# Side-chain changes in a minibinder against gamma-glutamylcyclotransferase

This site on a gammaproteobacterial gamma-glutamylcyclotransferase poses a mixed chemical problem. A pocket lined with tyrosines, charged side chains and backbone groups lies beside a partly hydrophobic surface, and a binder must cover the nonpolar atoms while satisfying the polar groups it buries.

Target sequence: MQWYFAYGSNMNLARMQARGMTVLEALPGHLPGYSLCFNKRAADRSPGRAYANIRHQREGRVEGVLYRLADAGEIAKLDHFEGTPIYYSRECLPIVAAHGVQPAWVYIANPVFREEGLLPSADYLAHLLAGRELLSEDYWSTLSAWPVHPD

Starting minibinder, 92 residues: MELFGLTDEEIERQGELLAEFMPPEQREEARELYRRIVRLRQRGLGVNDPEYVRLLKRLARIIEESYEAVEKREDFDLDEFIEYFYPATDGV

Here is the predicted structure of the unmutated complex.
Amino acid sequence: MQWYFAYGSNMNLARMQARGMTVLEALPGHLPGYSLCFNKRAADRSPGRAYANIRHQREGRVEGVLYRLADAGEIAKLDHFEGTPIYYSRECLPIVAAHGVQPAWVYIANPVFREEGLLPSADYLAHLLAGRELLSEDYWSTLSAWPVHPD
Amino acid sequence: MELFGLTDEEIERQGELLAEFMPPEQREEARELYRRIVRLRQRGLGVNDPEYVRLLKRLARIIEESYEAVEKREDFDLDEFIEYFYPATDGV
């Protein structure tokens, strides 16, 4: 499968390209029944900081970028960068886009690395905000107002 | 090897590299945990599978107990370790 849904810092296409990803398309997409959270704790043990994750929430909605990658093997490059299978697991989920429901790869933090009460850094959040062109105005505004870790 | 695009030999080598950063008494366990976790992923099992979660809990404890020791090693570049096994891990 060549489809990948980004909801975190990989919504920044320049970041994807810098990691050697060959992207054929970048489309708006969303995942109903989930909500965005920042409960994946840092691998370097930075206190109080977290990275993006999604969790089940029946009335929730996660917006992001639906990428069409060069081929089915391209996703393996991201597995390295996401620390898969240790930190994030790669799952297949139904992403809603303008062309319909598209099964896509989605990274979800493994339960053991989930911790509540954490906040993203401002620098980390800025990568999500860079996805503005493919996010709804309301969703982007919610991200812009997200509490950030001091410093 | 669709999950990682890795052969069985490459999977074994990655487990060996990870284990090098563990305390000697936990290296064989860490290597075996890594192998079992990857095999479950190759079967399509993930975050909702109880055995997958249990193995990850154990491996995560070993990694976290080792992390401070790895930071202090003079014969090891912590940035290289993170780049190889845990690059950024912030993308998703």

All structures and outcomes described here are computational predictions, assessed at the interface rather than measured.

## The tail and the helical face

The first variant combines L18V, P87N, G91L and V92N, and is predicted to diminish binding greatly. Binder Leu18, in helix 1, only grazes the target, whereas the other positions lie in the C-terminal tail. There Pro87 rests on target His80 and Phe81, Gly91 hydrogen-bonds to target Ser9 and Asn10, and Val92 sits among target Tyr7, Tyr88 and Tyr107. The variant cannot be placed reliably, but added bulk at 91 and polarity at 92 may suit this pocket poorly.

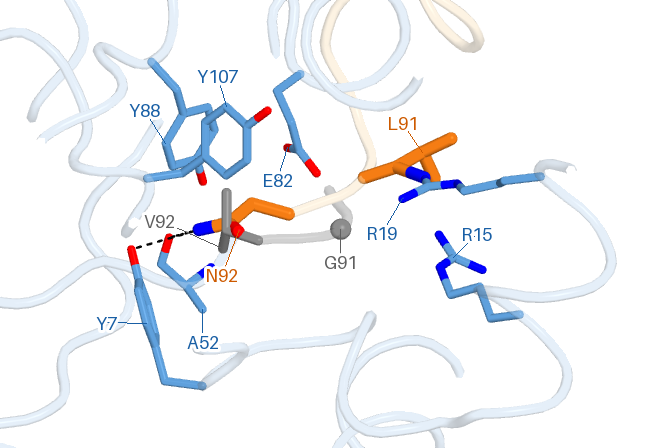
V92N and G91L near target Tyr7, Glu82, Tyr88 and Tyr107, with old side chains gray, new ones orange and target residues blue. Dashes in these pictures mark polar contacts in a single prediction; the text counts only contacts that most of the models share.

Together, F4I, I37M, K57R and Y67V are predicted to diminish binding. The original residues, spread over the N-terminal loop and helices 2 and 3, touch target Thr84, Pro85, Val112 and Arg45, respectively. Without a dependable structure, the loss cannot be traced to any one.

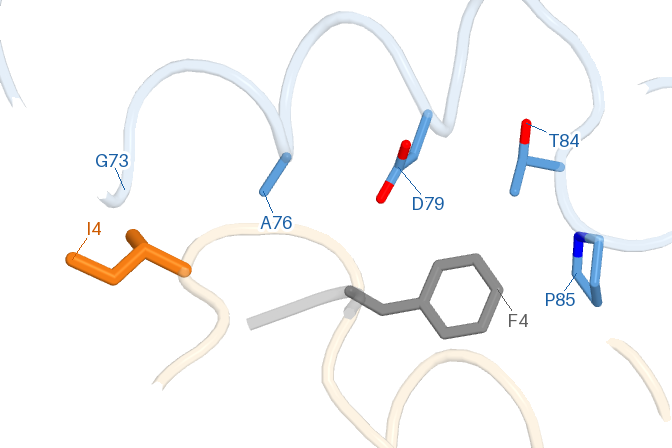
F4I, overlaid on the earlier pose, near target Ala76, Thr84 and Pro85.

Y67N alone is predicted to diminish binding. Binder Tyr67, in helix 3, lies against target Arg45. The new contacts are uncertain, but a short amide probably cannot replace the broad surface that a ring offers arginine.

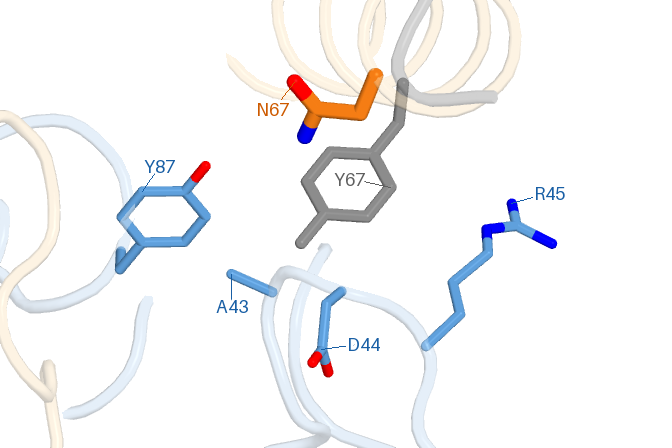
Y67N beside target Ala43, Asp44, Arg45 and Tyr87.

In helix 4, Y84T is predicted to diminish binding. Binder Tyr84 only brushes target His80, so its contacts do not explain the result. Threonine, with its branched β-carbon, may support the helix less well.

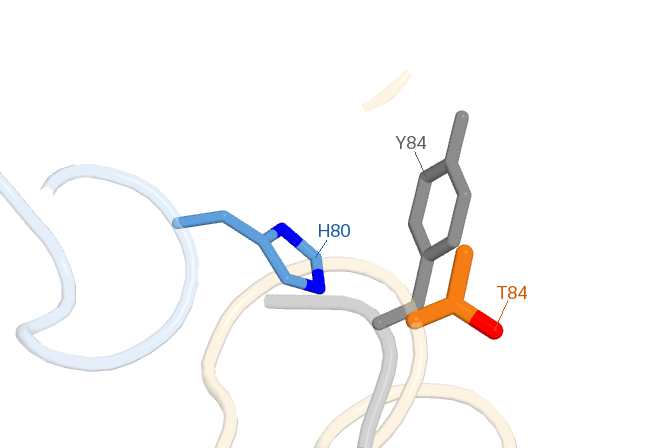
Y84T beside target His80.

The change L56F, in helix 3, is predicted to diminish binding sharply. Binder Leu56 fits against target Ile86 and Asn110. No reliable complex emerges with phenylalanine, suggesting that its rigid ring needs more room than is available.

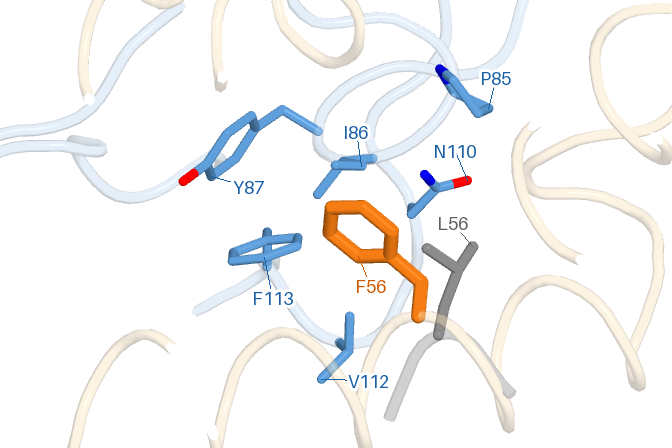
L56F, overlaid on the earlier pose, near target Ile86, Asn110 and Val112.

A variant carrying Y67R, Y86I, P87N and T89G is predicted to diminish binding. In the starting tail, Tyr86 touches target Tyr87, and Thr89 hydrogen-bonds to target Lys40 and Phe81. The new arrangement is unresolved, but losing proline and gaining glycine could loosen the tail, while binder Arg67 could repel target Arg45.

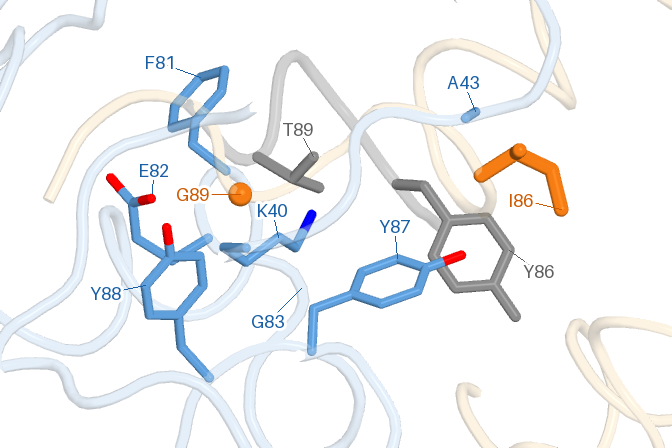
T89G and Y86I near target Lys40, Phe81, Glu82 and Tyr87.

Combining G46F, V47F, L56A and Y84F is predicted to diminish binding greatly. Binder Gly46 and Val47 lie in the loop before helix 3, where the Val47 backbone hydrogen-bonds to target Glu91. Two rings might distort this loop, and alanine at 56 might leave a gap, while position 84 loses only a hydroxyl. No trustworthy pose separates these effects.

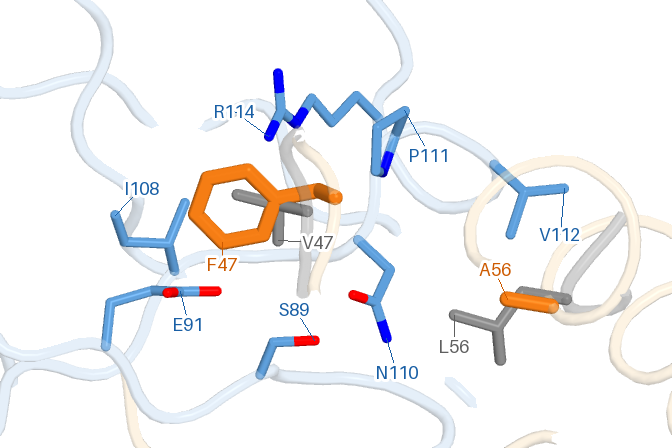
V47F and L56A, overlaid on the earlier pose, near target Glu91, Ile108 and Asn110.

At the tip of the tail, V92I is predicted to diminish binding. Binder Val92 nestles among the pocket tyrosines while its backbone hydrogen-bonds to target Tyr4, Tyr7 and Glu82. The variant's placement is uncertain, but one extra carbon may be enough to disturb that fit.

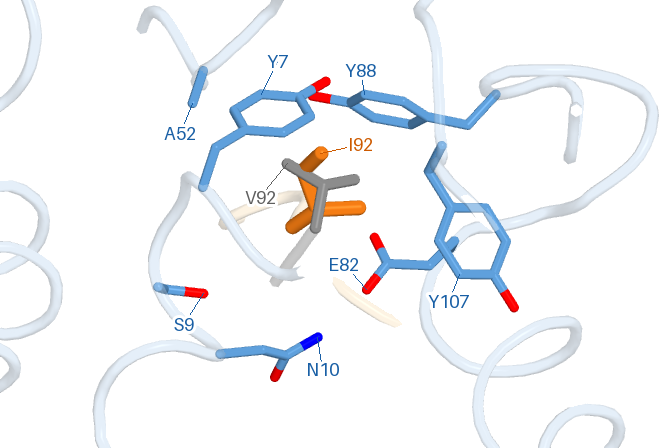
V92I among target Tyr7, Ala52, Glu82, Tyr88 and Tyr107.

The set L18F, V38A, A60M and D90I is predicted to diminish binding. Binder Leu18 and Val38 scarcely reach the target, but Ala60 in helix 3 meets target Val112 and Phe113, and Asp90 in the tail forms salt bridges with target Arg15 and Arg19. Crowding by methionine and loss of the charge are both plausible causes, with no reliable structure to confirm either.

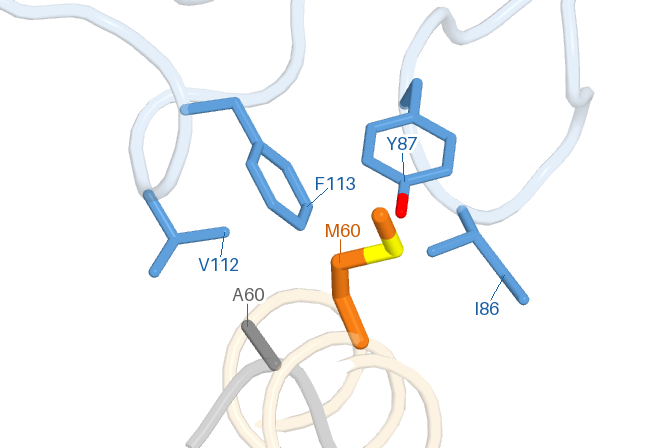
A60M, overlaid on the earlier pose, near target Val112 and Phe113.

## Helix 3 and its neighbors

L56V is predicted to boost binding greatly. Binder Val56 keeps the contact with target Asn110 and gives up the one with target Ile86. Nearby, binder Tyr52 now touches and hydrogen-bonds to target Asn110, and binder Arg41 gains a hydrogen bond to target Ser89. A somewhat shorter hydrophobic side chain may let these neighbors settle closer. This variant becomes the best design so far, and L56V is carried forward.

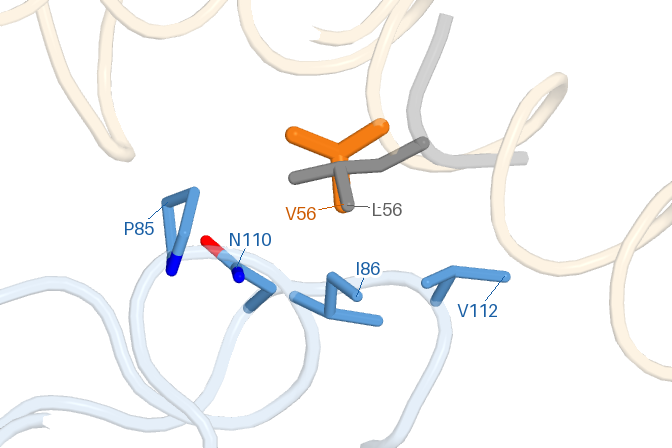
L56V near target Pro85, Ile86, Asn110 and Val112.

On that background, I37D, K57Y, E68R and D90N are predicted to diminish binding severely. Aspartate puts a charge where binder Ile37 meets the nonpolar ring of target Pro85, and neutral asparagine at 90 cannot form salt bridges with target Arg15 and Arg19. In helix 3, position 57 gains bulk near target Val112, and position 68 turns positive near target Arg45. Any of these could contribute, as the new contacts cannot be established.

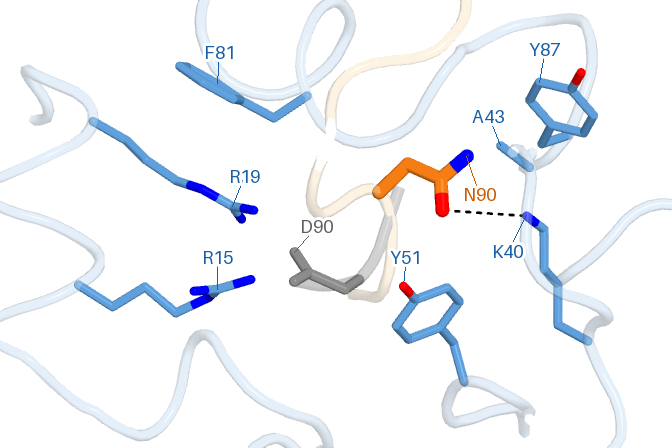
D90N near target Arg15, Arg19 and Tyr51.

Introducing R41M, N48D, E68D and V92P is predicted to boost binding. In helix 2, binder Met41 trades arginine's hydrogen bonds for packing against target Thr84, Ser89 and Arg90. Binder Asp48, at a loop position that had no steady partner, forms a salt bridge with target Arg114, while binder Asp68 makes no lasting contact. Binder Pro92 stays among the three pocket tyrosines, and its backbone bonds to target Tyr7 and Gly8, though no longer to Tyr4 or Glu82.

Elsewhere, binder Gln42 gains a hydrogen bond to target Arg90, and binder Tyr52 loses those to target Pro85 and Asn110. The added charge pair, new packing and a stiffer tail may each help, but none is isolated. All four changes join L56V in the best design so far.

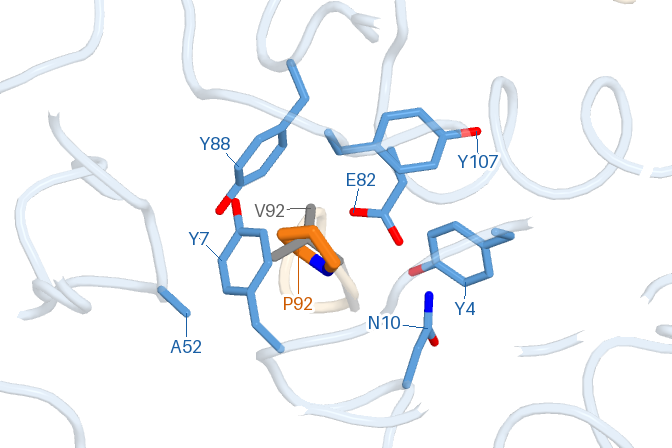
V92P among target Tyr7, Glu82, Tyr88 and Tyr107.

## The N-terminal loop and the pocket

Against this design, L3Y, E64Q, F85Y and D90L are predicted to diminish binding greatly. Binder Leu90 retains the backbone bonds to target Ser9 and Tyr124 but loses the salt bridges to target Arg15 and Arg19. Binder Gln64 likewise loses the bridge to target Arg45, and binder Tyr85 leaves target Ile86 and Tyr87. Position 3 has little contact either way. Lost charge pairing is a likely contributor, although binder Thr89 also loses its hydrogen bond to target Lys40.

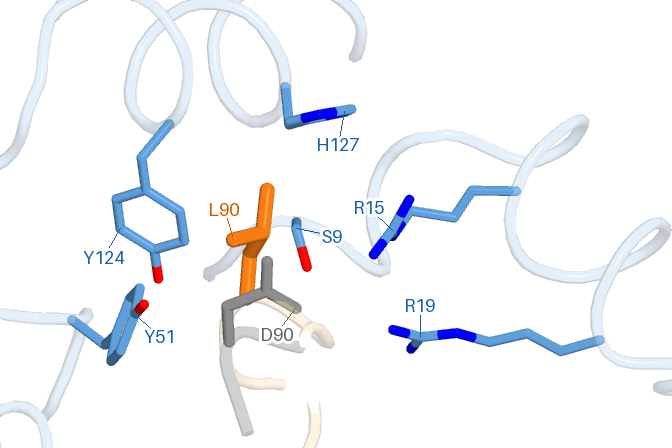
D90L near target Ser9, Arg15, Arg19 and Tyr124.

The variant with F4I, Y52E, F85W and P92Y is predicted to diminish binding sharply. Binder position 4 exchanges target Arg90 and Trp105 for Ala72. Binder Glu52 keeps a hydrogen bond to target Ser89 without the ring's packing, and binder Trp85 loses the backbone bond to target Tyr87. Binder Tyr92 leaves target Tyr7 and Tyr107 for contacts that include Lys40 and Tyr51, suggesting that it is too large for proline's niche.

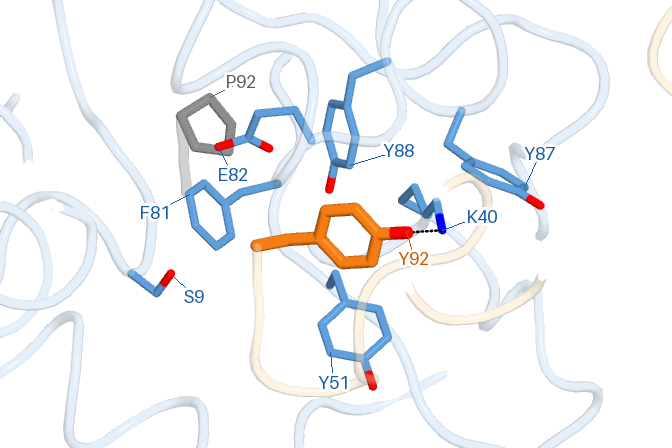
P92Y, with the earlier binder overlaid on the new pose, near target Lys40, Tyr51 and Tyr88.

Making L3I, F4G, Q14Y and P92M together is predicted to diminish binding. Binder Gly4 only skims target Arg90 and Trp105, and positions 3 and 14 still make little or no contact. Binder Met92 leaves target Tyr7 and Tyr107 and bonds through its backbone to target Ser9 and Asn10, while binder Thr89 parts from target Lys40, Glu82 and Tyr87. The longer terminal side chain may push the tail out of register.

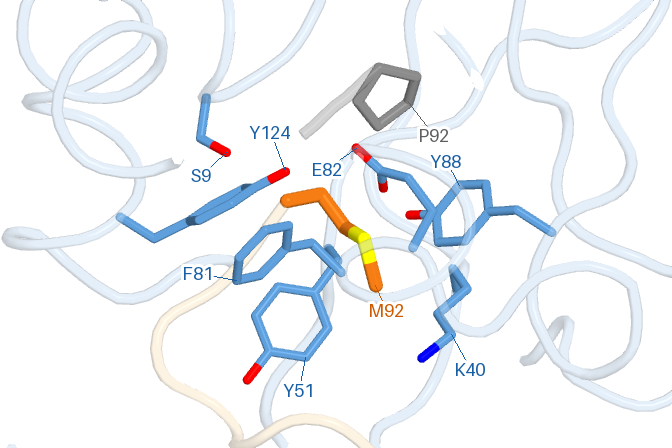
P92M, with the earlier binder overlaid on the new pose, near target Ser9, Glu82 and Tyr88.

## The interface as a whole

The best design overall carries R41M, N48D, L56V, E68D and V92P. Together these changes are predicted to boost binding greatly over the start, and the interface is modelled with confidence.

Final sequence: MELFGLTDEEIERQGELLAEFMPPEQREEARELYRRIVRLMQRGLGVDDPEYVRLVKRLARIIEESYDAVEKREDFDLDEFIEYFYPATDGP

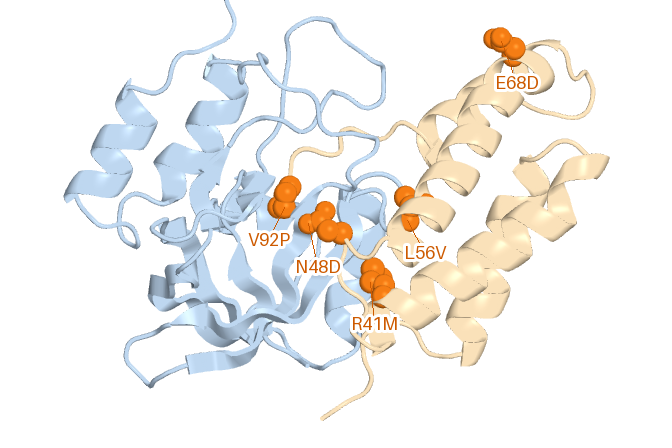
The final complex, with the target pale blue, the binder pale orange and side chains that differ from the start as orange spheres.

The predictions favor a binder whose tail enters the pocket with Thr89 bonded to target Lys40, an acidic residue at 90 facing target Arg15 and Arg19, glycine at 91, and a compact proline or valine at 92. Larger terminal residues and loss of the charge at 90 appear best avoided, although most of this evidence comes from combined changes.

On the binder's helical face, single changes favor valine at 56 over leucine and especially phenylalanine, and tyrosines at 67 and 84 over the small polar replacements tried. More tentatively, the predictions favor phenylalanine at 4 and 85, tyrosine at 52, nonpolar side chains at 37 and 41, and acids at 48 and 64 that pair with target Arg114 and Arg45, respectively.